User: What surface does the binder cover? The target is a DUF86-containing protein from Marinobacter.

Target sequence: MGQTFDLLAQAGILNTDLATRLKKAVGFRNIAMHSYERINWEVVYTIISLHLIDFSEFAKEISLHLQ

The starting design is an 84-residue minibinder: MSLREKARALQRAFEEGSDDEALEFILREADSPGEAFAMIYALGYLSANRGEELYVRALRRAWRRAPPSLRPVIQIFIDALENQ

Modelled complex:
């Protein structure tokens, strides 16, 4: 997933700062998957709210390049 | 439904059901492709203990049922998980 964001940034589809933030989010998820033993709804809410802006921007950019 | 309520309901759909029920909830209740993306991402954390293969299979089933606006979102997760 991180390599995908790099490729999209190189193609000019994603802003470089957005690509960097998305890569960090993916890296954190991989670490957290090894560290979390149980996740409750408050953690789910935190994950969603923490990343909503960047994921919304990403979804918008991808939608602009699809037909 | 507030984002807090969506998070609680997402966890409930997963805990009482499966990845499939959680994804159905996301497809029905997300207000935007970005919110769907964030909710699917969060589902990945919930699903970690049950295995990545089950999660990927559920994503593929959800892709077939998803509206066109949400298919690209789901495809990104499938590609990332299958094409490491």
């Amino acid at each position: 997933m991180g390599q995908t964001f790099d490729l999209l940034a190189q193609a000019g589809i994603l802003n470089t700062d957005l690509a960097t933030r998305l890569k960090k989010a993916v890296g954190f998820r991989n670490i957290a998957m090894h560290s979390y033993e149980r996740i409750n709804w408050e953690v789910v809410y935190t994950i969603i709210s923490l990343h909503l802006i960047d994921f919304s921007e990403f979804a918008k950019e991808i939608s602009l390049h699809l037909q | 439904m507030s984002l807090r309520e969506k998070a609680r309901a997402l966890q409930r759909a997963f805990e009482e059901g499966s990845d499939d029920e959680a994804l159905e909830f996301i497809l029905r209740e997300a207000d935007s492709p970005g919110e769907a993306f964030a909710m699917i991402y969060a589902l990945g954390y919930l699903s970690a203990n049950r295995g990545e293969e089950l999660y990927v299979r559920a994503l593929r089933r959800a892709w077939r049922r998803a509206p066109p606006s949400l298919r690209p979102v789901i495809q990104i997760f499938i590609d990332a998980l299958e094409n490491q």

Advisor: It covers a mostly helical face, including the target's hydrophobic Ile47, Ile48, Phe55 and Phe58, with Arg29 and Trp41 at the sides. Binder helix 3 lies across it, flanked by helices 1 and 5. All structures and binding effects here are computed, not measured. Each design is compared with its parent, the best design so far.

User: Binder Leu10 grazes target Val44 and Ile48, Phe37 rests on target Phe55 and Phe58, and Ala42 on target Ile47 and Ile48. Does L10H/F37L/A42V gain or lose affinity?

Advisor: It is predicted to lose a great deal, and no reliable pose emerges. Valine may crowd the isoleucines, or histidine may be too polar, but the mutations cannot be separated.

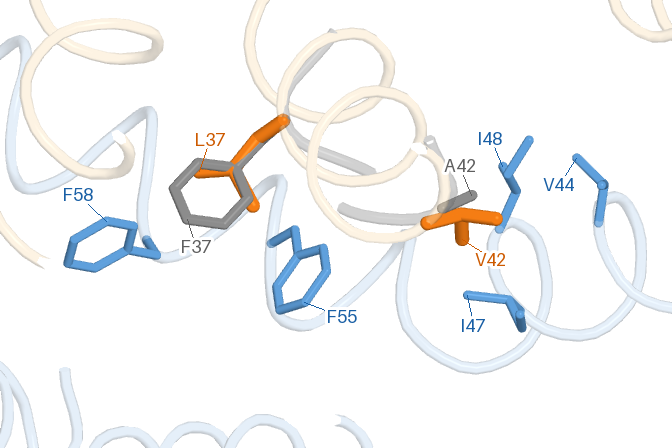
A42V and F37L on the parent's pose near target Ile47, Ile48, Phe55 and Phe58, with old side chains gray, new ones orange and target residues blue. Only one of the repeated predictions is pictured each time, with dashes for its possible hydrogen bonds; the discussion ignores those that don't recur across predictions.

User: Binder Arg4, in helix 1, lies against target Trp41 and Tyr45. What does R4N do to binding?

Advisor: Weakens it, by prediction. The binder's placement becomes uncertain. Asparagine is probably too short to lie along those rings.

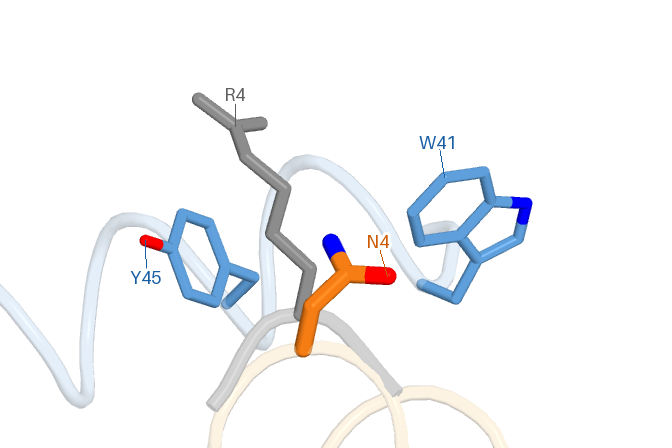
R4N beside target Trp41 and Tyr45.

User: Binder Tyr55, in helix 4, just brushes target Arg29. Is Y55D predicted to be the better binder?

Advisor: No, it is predicted worse, with no dependable pose. So faint a contact hardly explains that; the tyrosine may support the binder's own fold.

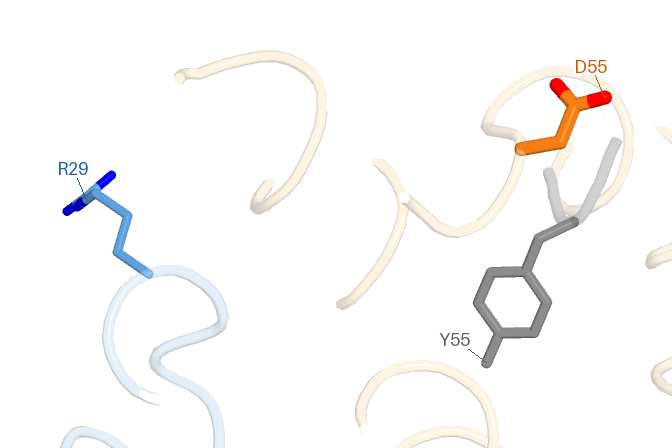
Y55D near target Arg29.

User: Binder Gln11 hydrogen-bonds to the backbone of target Ile39 and Trp41. Does Q11R/F37H/A42I, which also alters the contacts with the phenylalanines and isoleucines, hold on as well as the parent?

Advisor: No, it is expected to hold far less well, and its position is unresolved. Lost hydrogen bonds, a buried polar ring or crowding could each be responsible.

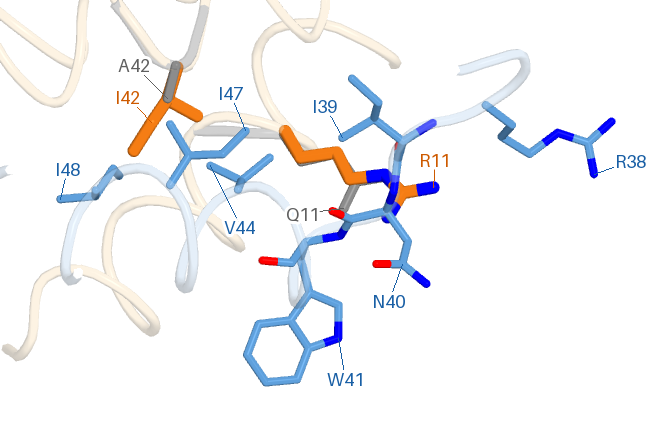
Q11R and A42I on the parent's pose, near target Ile39, Trp41, Ile47 and Ile48.

User: Binder Asn49 skims target Tyr36 and Glu37, as Tyr55 does Arg29. Is it correct that N49Q/Y55S outperforms the parent?

Advisor: No, it underperforms in the prediction and finds no clear pose. Removing Tyr55 again coincides with a loss, though Gln49 may contribute.

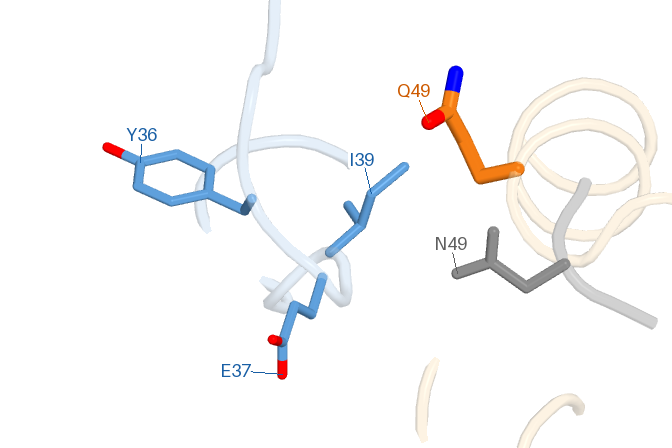
N49Q near target Tyr36, Glu37 and Ile39.

User: Does F37M, replacing the binder ring that meets target Phe55 and Phe58, gain or lose affinity?

Advisor: It gains predicted affinity and becomes the parent. Methionine touches the same phenylalanines, and its flexible hydrophobic chain may fit them more easily than a rigid ring.

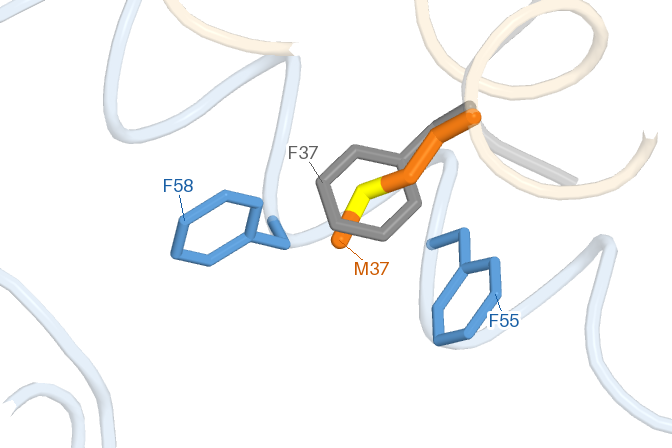
F37M against target Phe55 and Phe58.

User: Besides Met37 on the phenylalanines and Asn49 near target Glu37, the binder has Tyr41, which hydrogen-bonds to the backbone of target Ala25 and touches Arg29, Ile47, His51 and Phe55. What is the effect of M37L/Y41F/N49T?

Advisor: Strongly positive in the prediction, so all three carry forward. Leu37 and Thr49 keep their predecessors' contacts. Phe41 gives up the hydrogen bond but rests against target Ala25 and Val26 as well as its other partners. Binder Val73 now reaches target Ala59 and Ile62, and binder Ile76 also meets Ile62, while binder Ala38 leaves target Phe55 and binder Tyr45 leaves target Ala32. Dropping the hydroxyl may let the binder settle more snugly, but no single mutation can be credited.

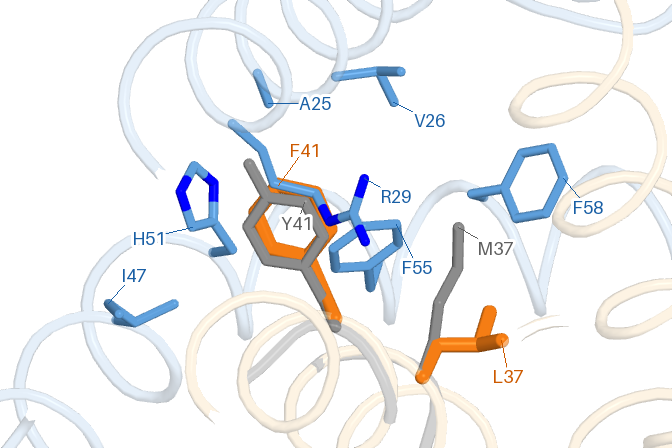
Y41F and M37L among target Ala25, Val26, Arg29, Ile47, His51, Phe55 and Phe58.

User: Binder Arg4 still lies on target Trp41 and Tyr45, and binder Glu52 forms a salt bridge with target Arg29. Is R4K/E52L the better binder?

Advisor: No, it is predicted comparable, and the parent stays. Lysine is long enough to keep both aromatic contacts, while Leu52 has no stable partner. The salt bridge seems dispensable, unless lysine offsets its loss.

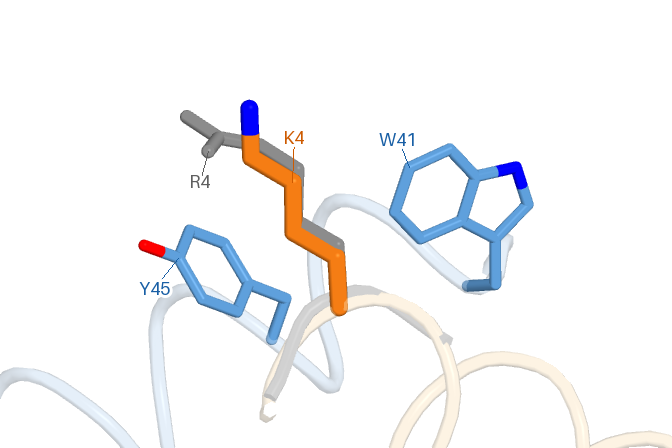
R4K beside target Trp41 and Tyr45.

User: Binder Leu3 touches target Tyr45 and Ile48, Phe41 fills the pocket by target Val26 and His51, and Tyr55 brushes target Arg29. Does L3K/F41L/Y55S hold on as well?

Advisor: No, its modelled grip is far weaker, with no trustworthy pose. Plausible causes are a charge on a hydrophobic patch, an underfilled pocket and the missing tyrosine.

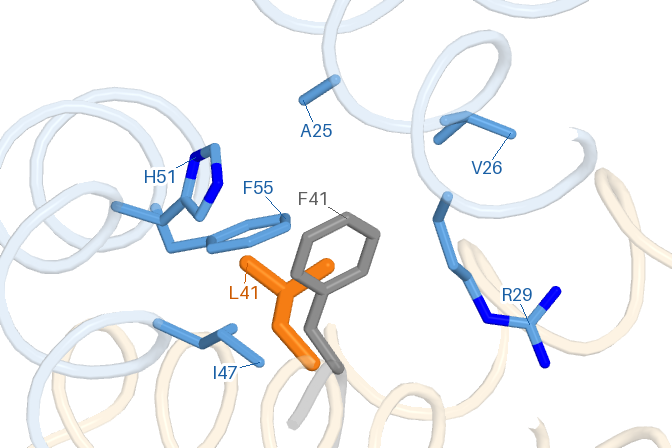
F41L on the parent's pose, among target Ala25, Val26, Arg29, Ile47, His51 and Phe55.

User: Binder Met39 touches target Ile48, and the binder's own Tyr45 lies against target Arg29, Tyr36, Ile39 and Ile47. Does M39L/Y45E outperform the parent?

Advisor: No, it is predicted to underperform badly. Leu39 keeps Ile48, but the pose shifts. Glu45 pairs with target Arg29, touches Phe28 and hydrogen-bonds to the Gly27 backbone, while binder Gln11 loses its bond to target Ile39. The new polar contacts apparently cannot replace the ring's broad packing.

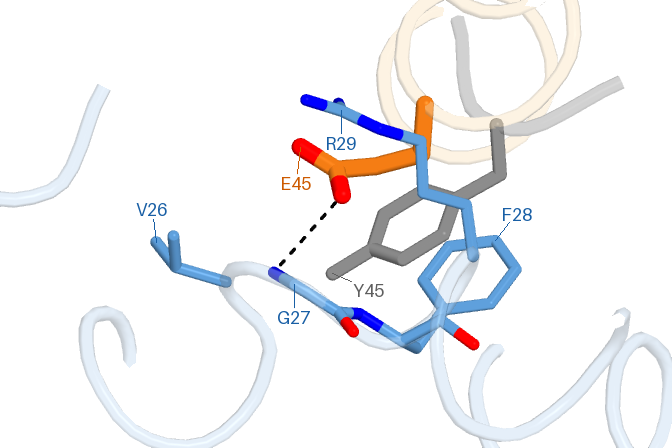
Y45E near target Gly27, Phe28 and Arg29, with the old binder laid onto the new pose.

User: Binder Leu10 grazes target Val44, and Phe41 occupies its pocket. Does L10P/F41L gain or lose affinity?

Advisor: It loses heavily in the prediction and cannot be placed reliably. Proline may disrupt helix 1, and leucine may underfill the pocket; neither is isolated.

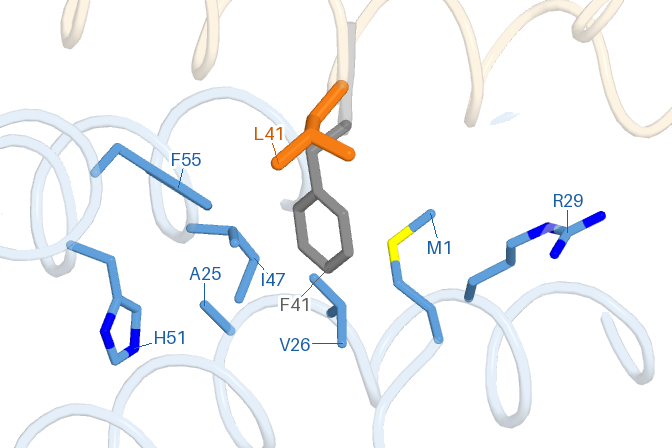
F41L among target Ala25, Val26, Arg29, Ile47, His51 and Phe55.

User: In binder helix 3, Gly34 lightly contacts target Leu52, Phe55, Ser56 and Ala59, Leu37 meets the phenylalanines, and Leu46 touches target Ile39 and Val44. What is the effect of G34Q/L37H/L46I?

Advisor: Strongly negative, as computed, leaving the pose uncertain. Glutamine may lack room, histidine adds polarity, and isoleucine branches closer to the backbone, so there are several suspects.

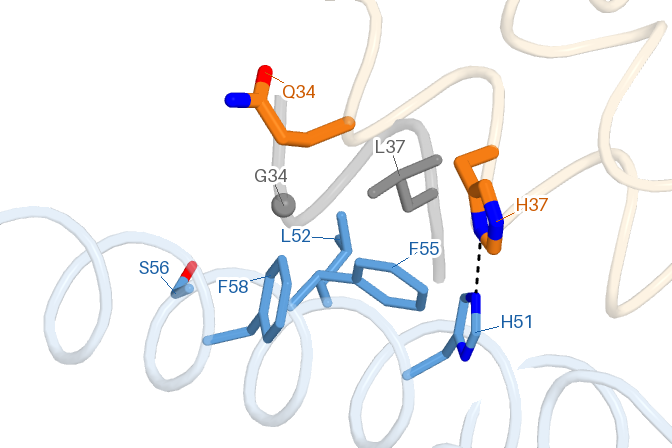
L37H and G34Q near target Leu52, Phe55, Ser56 and Phe58.

User: Is L37H alone, at the contact with target Phe55 and Phe58, the better binder?

Advisor: No, it is predicted far worse, again without a settled pose. This mutation is enough by itself, probably because histidine's nitrogens find no hydrogen-bond partners among the phenylalanines.

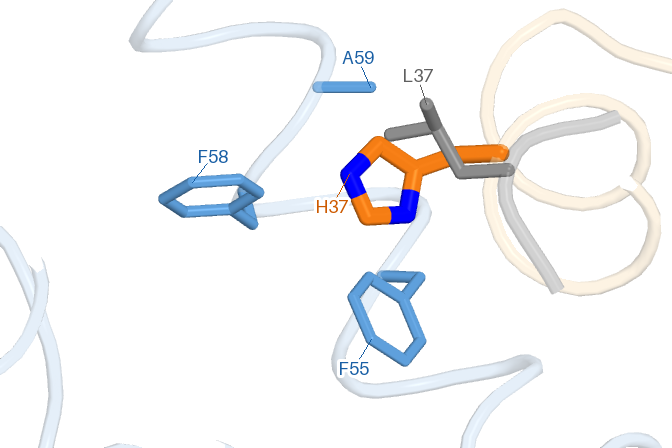
L37H beside target Phe55, Phe58 and Ala59.

User: Binder Tyr45 spans target Arg29, Tyr36, Ile39 and Ile47. Binder Ala80 touches target Thr4 and Phe5, and Gln84 touches target Met1 and hydrogen-bonds to Asn30. Does Y45L/A80W/Q84H hold on as well?

Advisor: No, it is expected to hold much less well. Leu45 keeps only Arg29 and Ile47, and His84 loses the hydrogen bond. Trp80 instead contacts target Met1, Val26 and Arg29, bonding to the Met1 backbone. Losing the tyrosine ring may again matter, though the other mutations could too.

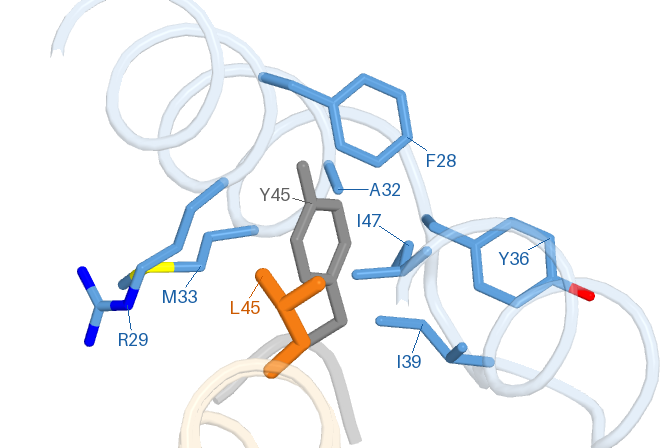
Y45L near target Arg29, Tyr36, Ile39 and Ile47.

User: Binder Leu3 touches target Tyr45 and Ile48. In helix 5, Val73 and Ile76 cover target Phe58 and Ile62, with Val73 also on Ala59. Is it correct that L3I/V73N/I76F outperforms the parent?

Advisor: No, it falls far short in the prediction and adopts a different pose. Ile3 meets target Val43 and Thr46, Asn73 hydrogen-bonds to target Ser35 and Arg38, and Phe76 lies on target Ile31 and His34. Added polarity and bulk may spoil the fit of helix 5 on its original patch.

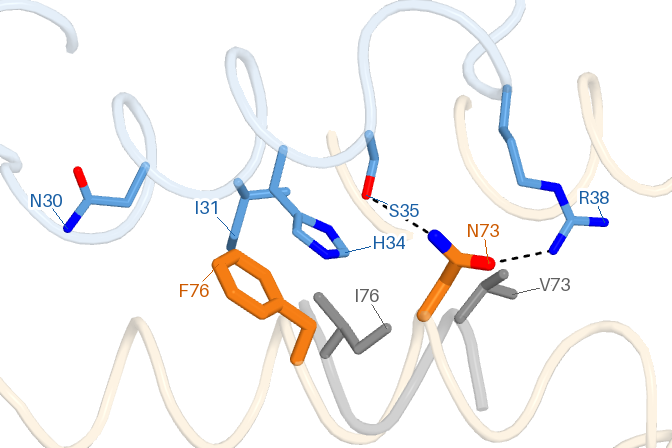
I76F and V73N near target Ile31, His34, Ser35 and Arg38, with the old binder laid onto the new pose.

User: Binder Ser69, in helix 5, has no lasting target contact. Does S69E gain or lose affinity?

Advisor: Neither; predicted affinity is conserved, and the parent stays. Glutamate also finds no partner, so it probably faces solvent.

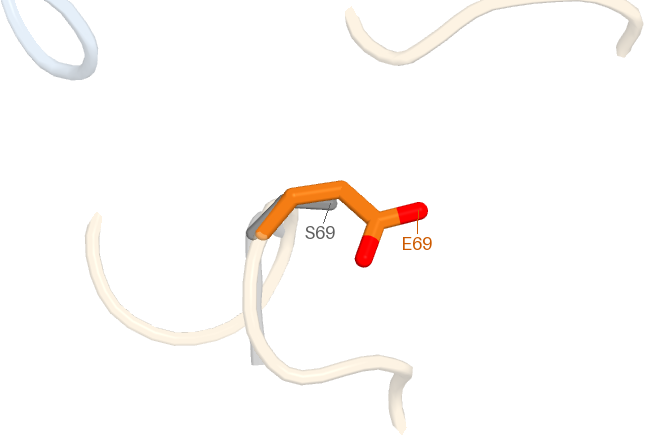
S69E, with no target residue close enough to draw.

User: Binder Arg4 lies on target Trp41 and Tyr45, and Val73 on target Phe58, Ala59 and Ile62. How does R4Q/V73M affect binding?

Advisor: Positively, by prediction, making it the new parent. Both residues keep the same partners. Glutamine reaches farther than asparagine, and methionine may fill the hydrophobic patch better than valine, but their shares are unknown.

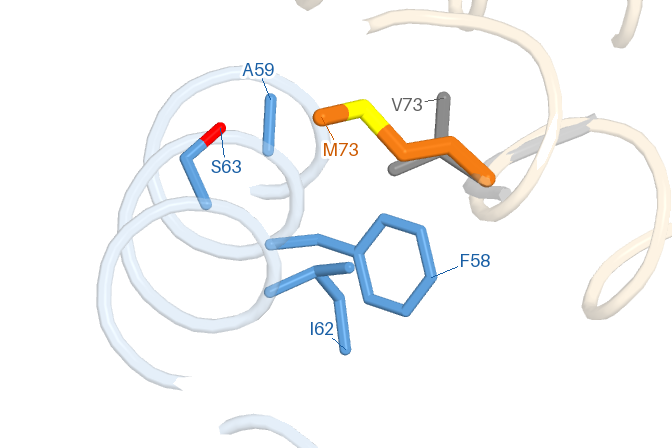
V73M against target Phe58, Ala59, Ile62 and Ser63.

User: Binder Ala38 sits against target Ile48 and Leu52, and binder Glu52 pairs with target Arg29. Is A38D/E52I the better binder?

Advisor: No, it is predicted far worse, with no convincing pose. Since the salt bridge seemed dispensable earlier, burying aspartate against hydrophobic side chains is the likelier cause.

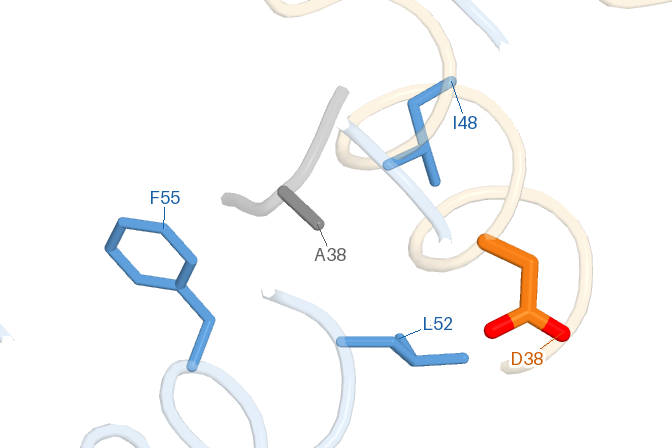
A38D on the parent's pose, near target Ile48, Leu52 and Phe55.

User: Does L37K, at the binder's contact with target Phe55 and Phe58, hold on as well as the parent?

Advisor: No, predicted binding is far weaker and the pose is undefined. Lysine is flexible like methionine, but its charge is probably costly to bury here.

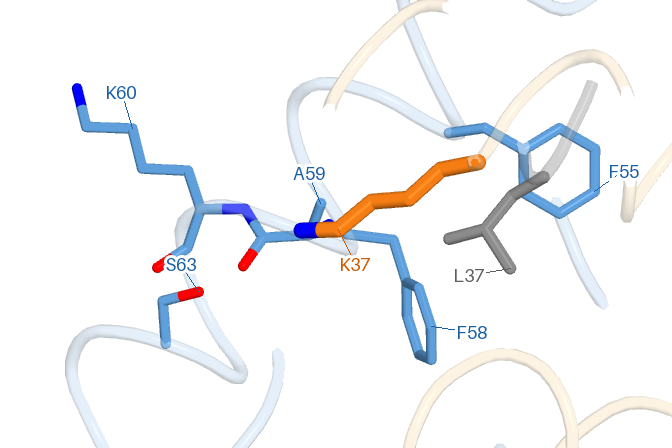
L37K on the parent's pose, near target Phe55, Phe58 and Ala59.

User: Which design is best overall, and what does this target want?

Advisor: The best carries R4Q/F37L/Y41F/N49T/V73M relative to the start. It is predicted to bind far better, with a confidently modelled interface.

Final sequence: MSLQEKARALQRAFEEGSDDEALEFILREADSPGEALAMIFALGYLSATRGEELYVRALRRAWRRAPPSLRPMIQIFIDALENQ

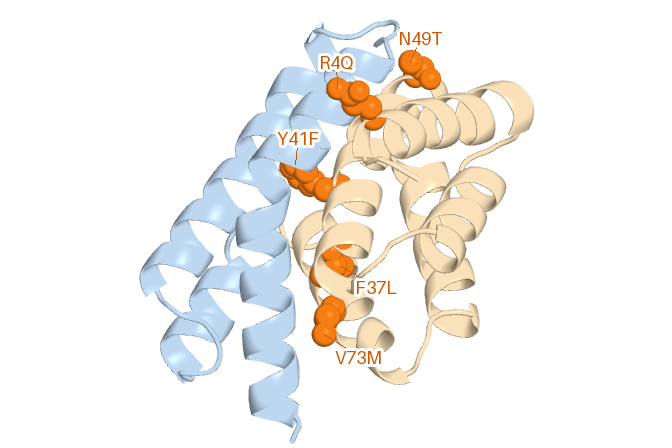
The final complex, with the target pale blue, the binder pale orange and side chains that differ from the start as orange spheres.

The predictions favor a hydrophobic center on binder helix 3. The clearest evidence is at position 37, where leucine or methionine suits target Phe55 and Phe58, while histidine and lysine do not. Designs with mixed mutations also point to phenylalanine at 41, tyrosine at 45, and small alanines at 38 and 42 against target Ile48.

On the flanks, the favored design has Met73 and Ile76 over target Phe58 and Ile62, Leu3 on target Ile48, and Gln11 bonding to the target backbone. Binder position 4 seems to need enough length to lie along target Trp41 and Tyr45, but no charge. Binder Tyr55 appears worth keeping, whereas position 69 tolerates glutamate. The predictions argue against burying polar groups, enlarging the central alanines, or trading aromatic packing for a salt bridge.